The target was a bacterial cysteine-rich CPCC domain-containing protein.

Target sequence: MTTPADCPDYPCRVCGYDLEEPPWGPDDASPSYLICDCCGAEAGLDDLDRAAATHYRDKWLADGASWFDPRARPPDWDVQAQLACVPPGFRAL

Starting nanobody, numbered sequentially along the chain: QVQLVESGGGLVQAGGSLRLSCAASGSISDILLMGWYRQAPGKQREVVATSKSNGITTYADSVKGRFTISRDNDKNTVDLQMNNLKPEDTADYYCRAVVRIAPRNQVDYWGQGTQVTVSS

This is the structural model for those sequences.
Amino acid sequence: MTTPADCPDYPCRVCGYDLEEPPWGPDDASPSYLICDCCGAEAGLDDLDRAAATHYRDKWLADGASWFDPRARPPDWDVQAQLACVPPGFRAL
Amino acid sequence: QVQLVESGGGLVQAGGSLRLSCAASGSISDILLMGWYRQAPGKQREVVATSKSNGITTYADSVKGRFTISRDNDKNTVDLQMNNLKPEDTADYYCRAVVRIAPRNQVDYWGQGTQVTVSS
């Protein structure tokens, strides 16, 4: 189960959170430098490739998957469901 | 408006240490990240170390174990302790602060940079 049917259009490459705008622009080639409200990853730096995204994700999970902006945390948040929305090319092998 | 003031750069012999400091001032209310980036001549700017408001730090592989980032939320400063410096650490070092000013609206502030030169 790598891509549930209700995943957002613009998932964070690290944690799958709905960024509501494309983190790498409409062509997936122009980083926005947006910082994800959930994991804190910076588009264009922490998510450059699979290795970078995996490194950041592992550290974020080891620290308890804390919300970067707790005010953005939805009720009933399920970290495993959200992680299933990470784009396939940025998941750990 | 946020202003970043950097200090601590200079010339040092290989194996030496330097401490960079960056202080943010102005309308400082929601700093999401403070960090250090560097650019050597002929190279792209790269991350050195960042400290995010959620406690996560990120280090470039080339500096792990030698550099330590620390953040003082009371003073709104971020420091970079650089130990065991090598000639390849020679670069302009830039402080960055990212501030959220509204939902989904983040603003980058960059310092003017401070030169670090490591002689062999």

All structures and binding outcomes described here were computed rather than measured.

For P103T, the predicted binding outlook was neutral. The CDR3 proline had made no lasting contact, and threonine only grazed target R71, so little was at stake. The starting nanobody remained the parent sequence.

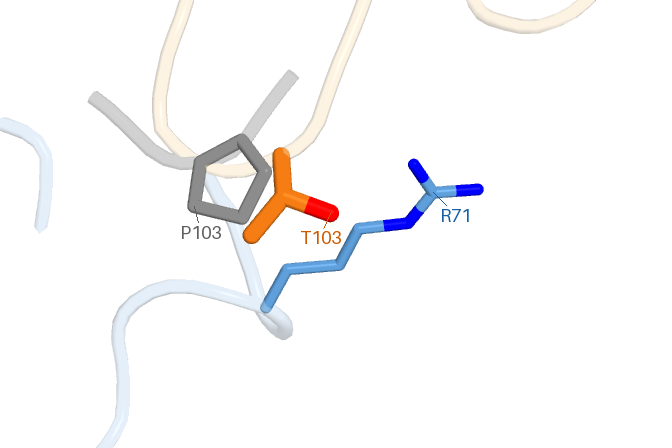
P103T near target R71, with the old binder overlaid on the new pose; in close-ups, old side chains are gray, new ones orange and target residues blue. The close-ups each come from a single predicted structure, whose polar contacts are dashed; the discussion ignores those that don't recur across predictions.

The L33P+T57I variant was predicted to keep its affinity, though doubtfully, since it could not be placed reliably on the target. In the parent, CDR1's L33 had rested against target I35 and CDR2's T57 had brushed target K59. The tie said little about either position, and neither mutation was kept.

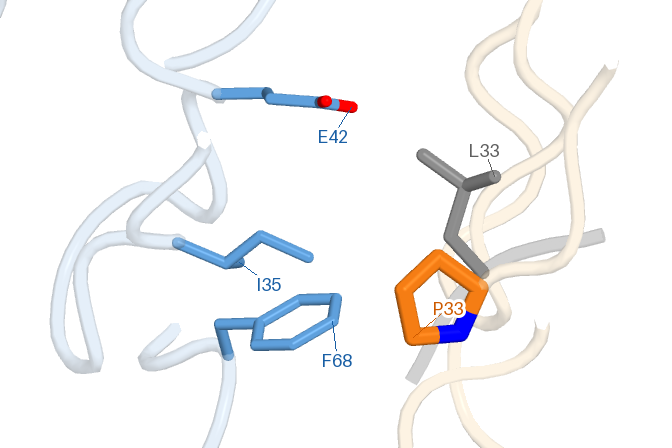
L33P with target I35, E42 and F68.

My read on L33Y+K52D+S53T was a probable loss in predicted affinity. Its pose was also uncertain. Besides replacing the leucine against target I35, it changed CDR2's K52, which had lain against target G40 and F68 and formed a salt bridge with target D46. An aspartate might repel D46, but three simultaneous mutations left the cause open.

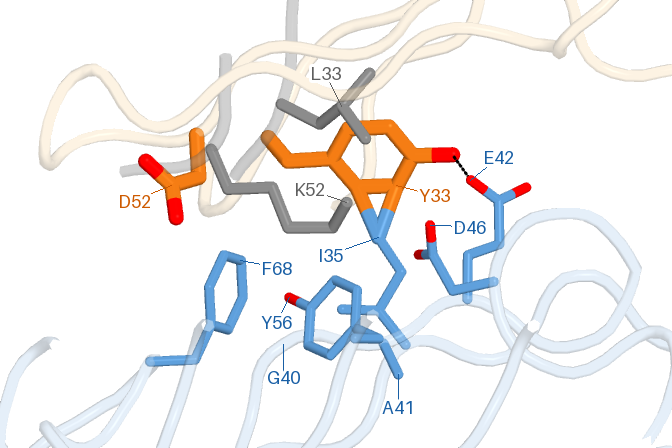
K52D and L33Y with target I35, G40, D46 and F68.

Set against the parent sequence, L32I was far superior in predicted binding. Leucine at this CDR1 position had engaged target F68, while isoleucine reached both F68 and I35. The two are equally large, but isoleucine branches closer to the backbone, a shape that apparently suited this hydrophobic patch. Binder R104 also gained a backbone hydrogen bond to target D37. L32I was carried forward.

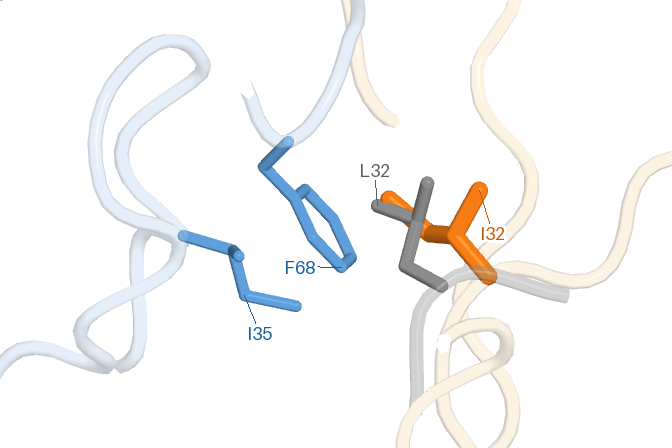
L32I with target I35 and F68.

As I saw it, P103V+Q106Y was a loss for modelled binding. Valine preserved the contacts that P103 now made with target R71 and A72. In CDR3, Q106 had lain against target I35 and hydrogen-bonded to its backbone, and tyrosine traded both for a hydrogen bond to target D37. That trade was the likelier cost, although it was not tested alone.

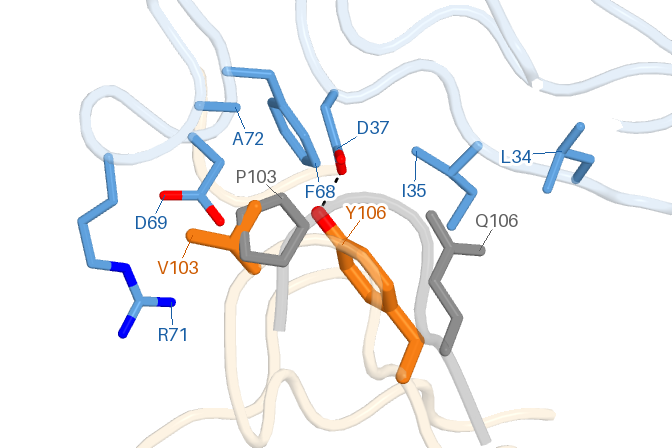
P103V and Q106Y with target I35, D37, R71 and A72.

The predicted outlook for S53I+I56Y+I101L was positive. In CDR2, I53 settled against target F68, which serine had only skimmed. The binder's new Y56 lay against the target's own Y56 and K59 and hydrogen-bonded to target D63, whereas isoleucine had scarcely reached that helix. In CDR3, L101 added just a faint touch on target R71. The credit could not yet be divided, and all three entered the parent sequence.

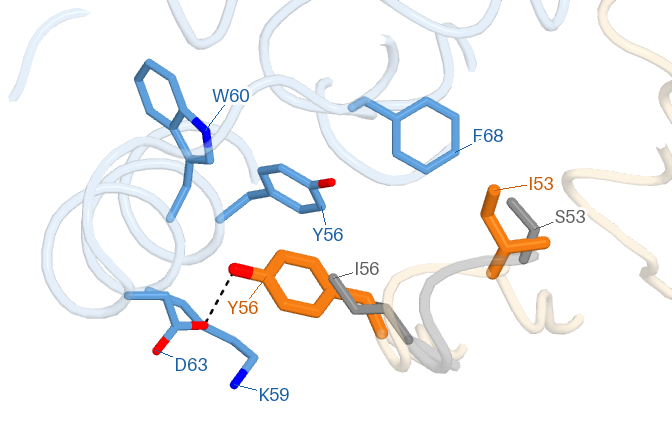
I56Y and S53I with target Y56, K59, D63 and F68.

The A102P variant was predicted to lose affinity. Alanine had been only marginally in touch with target D69 and R71, but with proline the neighbouring CDR3 residues suffered: P103 left target R71 and A72, and R104 lost its backbone hydrogen bond to target D37. Proline restricts the backbone and may have reshaped the loop.

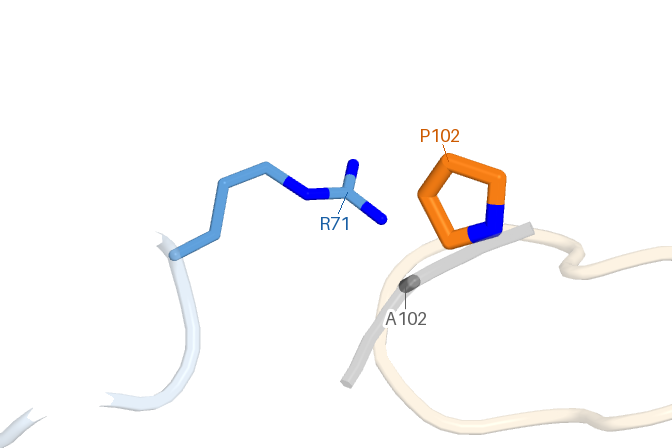
A102P with target R71.

A102E also read as a probable drop in computed affinity. Glutamate formed no lasting contact, despite the positive target R71 near the old alanine, and the binder adopted a different pose. Together with the proline result, this suggested that a small, undemanding residue suited this part of the loop.

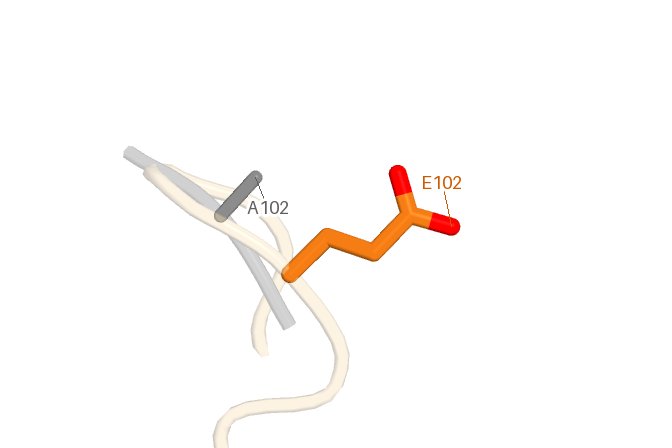
A102E, with the old binder overlaid on the new pose and no target residue near enough to be drawn.

Compared with the parent sequence, Y56I was inferior in predicted binding. Isoleucine gave up target K59 and D63 and kept only a glancing contact with target Y56. This reversal isolated one of the three earlier mutations and showed that the tyrosine mattered in its own right, presumably because its ring offered a broad surface while its hydroxyl reached the aspartate.

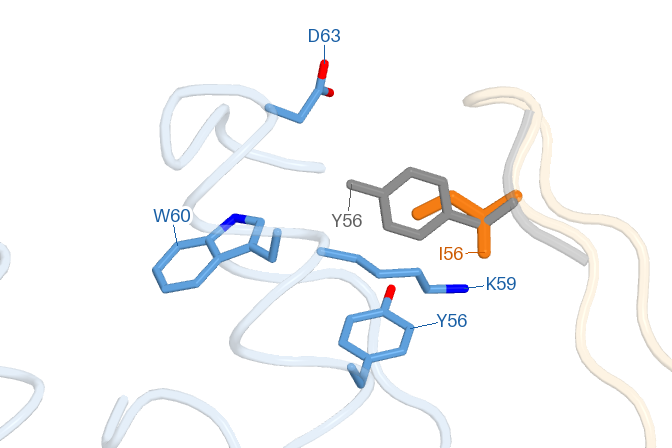
Y56I with target Y56, K59, W60 and D63.

L33Y+R96W+A102Y amounted to a large loss for predicted binding. No dependable pose emerged. In the parent, CDR3's R96 had formed a salt bridge with target E42, lain against target Y33 and hydrogen-bonded to that residue's backbone. Tryptophan could not supply the charge, and three bulky rings may have crowded the interface, but no single mutation could be blamed.

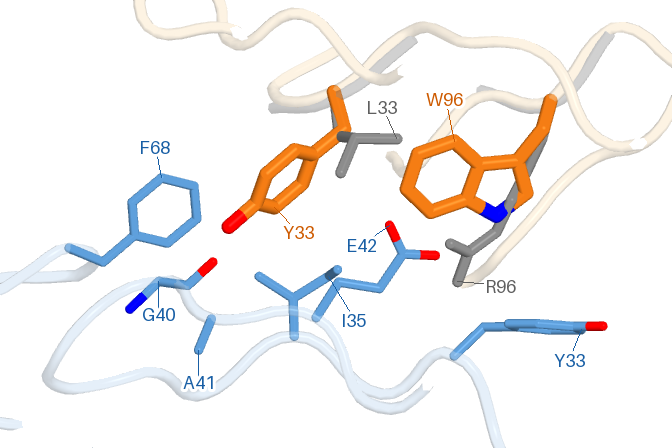
L33Y and R96W, overlaid on the earlier pose, with target Y33, I35 and E42.

For T50R+Y56V+Q106F, the predicted outlook was strongly negative. Here too the model could not place the binder with confidence. The variant removed binder Y56's hydrogen bond to target D63 and Q106's hydrogen bonds to target I35 and D37. It also put a long arginine where CDR2's T50 had just met target E42 and L45. Any of these could have contributed.

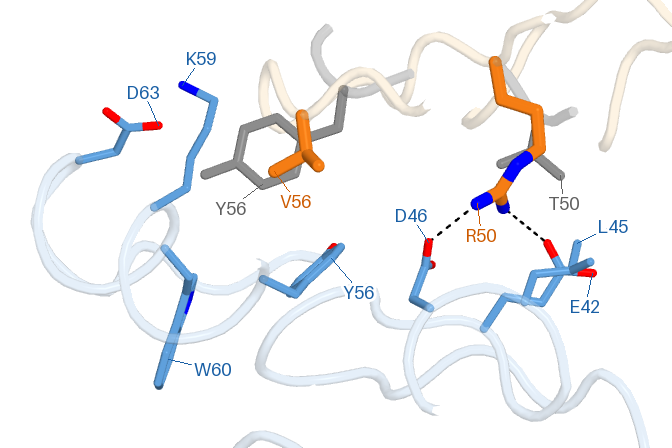
Y56V and T50R with target E42, L45, Y56 and D63.

The P103T+R104G variant was predicted to gain affinity. The contacts did not readily explain this. Binder P103 had touched target R71 and A72, and R104 had engaged target Y17, D18, E20 and D37, including a salt bridge with E20; neither replacement held a lasting contact. The framework's Y37 and R45 also lost their hold on target Y33, and Y37 its bond to target E42.

In return, binder D30 regained a salt bridge with target R71, and I32 recovered a lapsed contact with target I35. Glycine may have let CDR3 relax, but it was never tried alone, and P103T had been neutral only in an earlier background. Both mutations were carried forward.

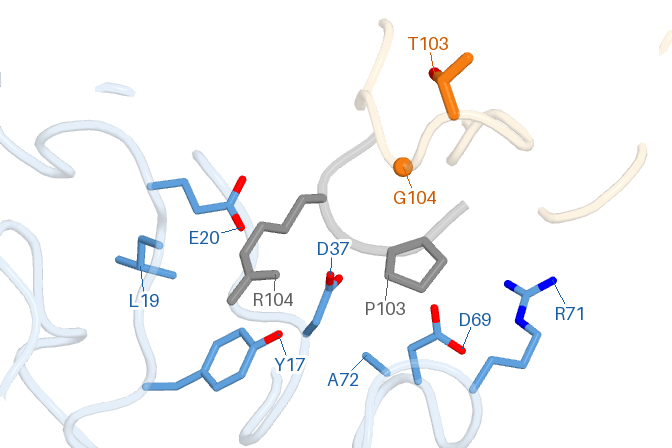
R104G and P103T with target Y17, E20, D37, R71 and A72.

My read on D30N+I53V+T58S was a probable gain in predicted affinity. In CDR1, N30 gave up the salt bridge with target R71. In CDR2, the smaller V53 still met target F68, and S58 retained threonine's contact with target L45 and hydrogen bond to target D46. Binder Y37 returned to target Y33 and E42, while Q106 lost touch with target L34. Trimming the CDR2 side chains may have helped the framework seat itself, though no mutation was isolated. This became the parent sequence.

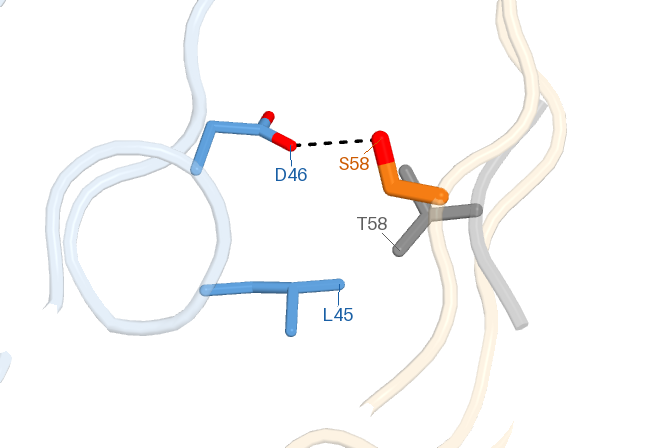
T58S with target L45 and D46.

Measured against that parent in the model, I32L+Y56I+S58T was far inferior in predicted binding. L32 kept target F68 but lost I35, and I56 only skimmed the target helix, without the hydrogen bond to D63. T58 made the same contacts as serine, and framework W110 left target Y33. The first two mutations each undid an earlier gain, making them the natural suspects.

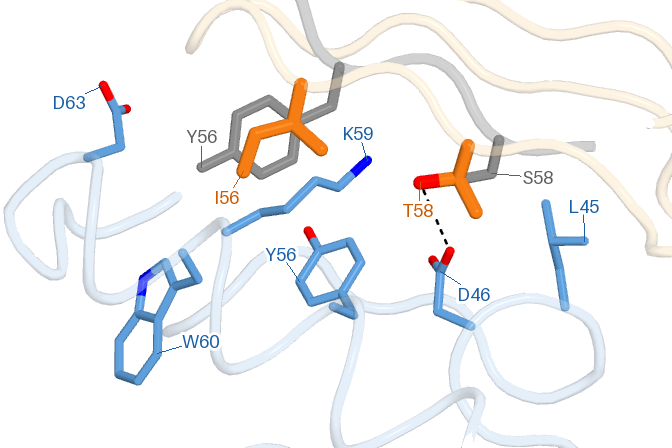
Y56I and S58T with target L45, D46, Y56, K59 and D63.

As I saw it, Q106L was a loss for computed binding. Leucine has no amide with which to bond to the backbone of target I35, and it made no lasting contact at all. Binder I32 also slipped off target I35, and R96 stopped resting against target Y33. The glutamine seemed to hold this region together, consistent with the losses in variants carrying tyrosine or phenylalanine here.

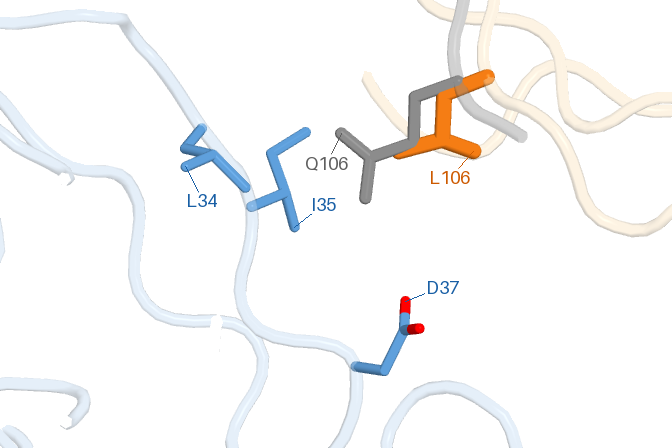
Q106L with target L34, I35 and D37.

For I32L alone, the predicted outlook was strongly negative. Leucine again touched target F68 without reaching I35. This mirrored the earlier large gain from L32I in a different background, and showed that this mutation could by itself account for a large loss like that of I32L+Y56I+S58T. The parent sequence was retained.

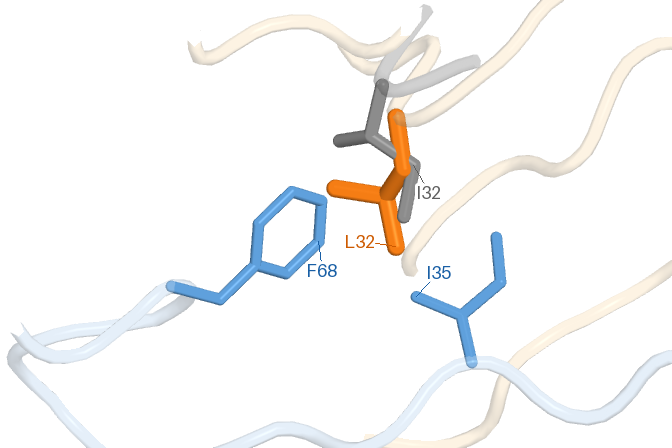
I32L with target I35 and F68.

The best design therefore carried D30N+L32I+S53V+I56Y+T58S+I101L+P103T+R104G. Its predicted binding was far better than the starting nanobody's, and its interface was modelled with confidence.

Final sequence: QVQLVESGGGLVQAGGSLRLSCAASGSISNIILMGWYRQAPGKQREVVATSKVNGYTSYADSVKGRFTISRDNDKNTVDLQMNNLKPEDTADYYCRAVVRLATGNQVDYWGQGTQVTVSS

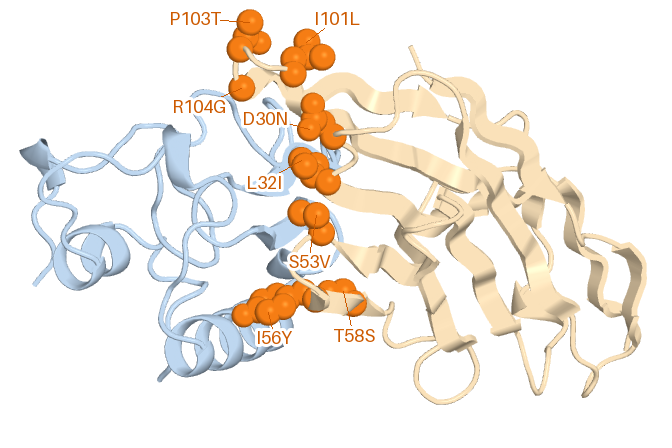
The whole final complex, with the target in pale blue, the binder in pale orange and side chains that differ from the start as orange spheres.

For this target, the predictions favored a well-fitted hydrophobic surface over its I35 and F68. Isoleucine at binder position 32 spanned both, supported by binder L33 and V98 against I35 and V53 and N54 against F68. They also favored tyrosine at binder 56, reaching target Y56, K59 and D63, and glutamine at binder 106, bonding to the backbone of target I35. These three positions had the clearest evidence from single mutations.

Less directly tested, the favored design met the target's acidic D46, E42 and D69 with binder K52, R96 and R100, respectively. A small hydroxyl at binder 58 also bonded to target D46, and framework Y37, R45, V47 and W110 gathered around target Y33. The salt bridges from binder 30 and 104 were dispensable in the combinations tried.

The predictions argued against leucine at binder 32, isoleucine at 56, hydrophobic replacements at 106, and proline or glutamate at 102. More tentatively, they discouraged combining bulky substitutions with the loss of K52 or R96.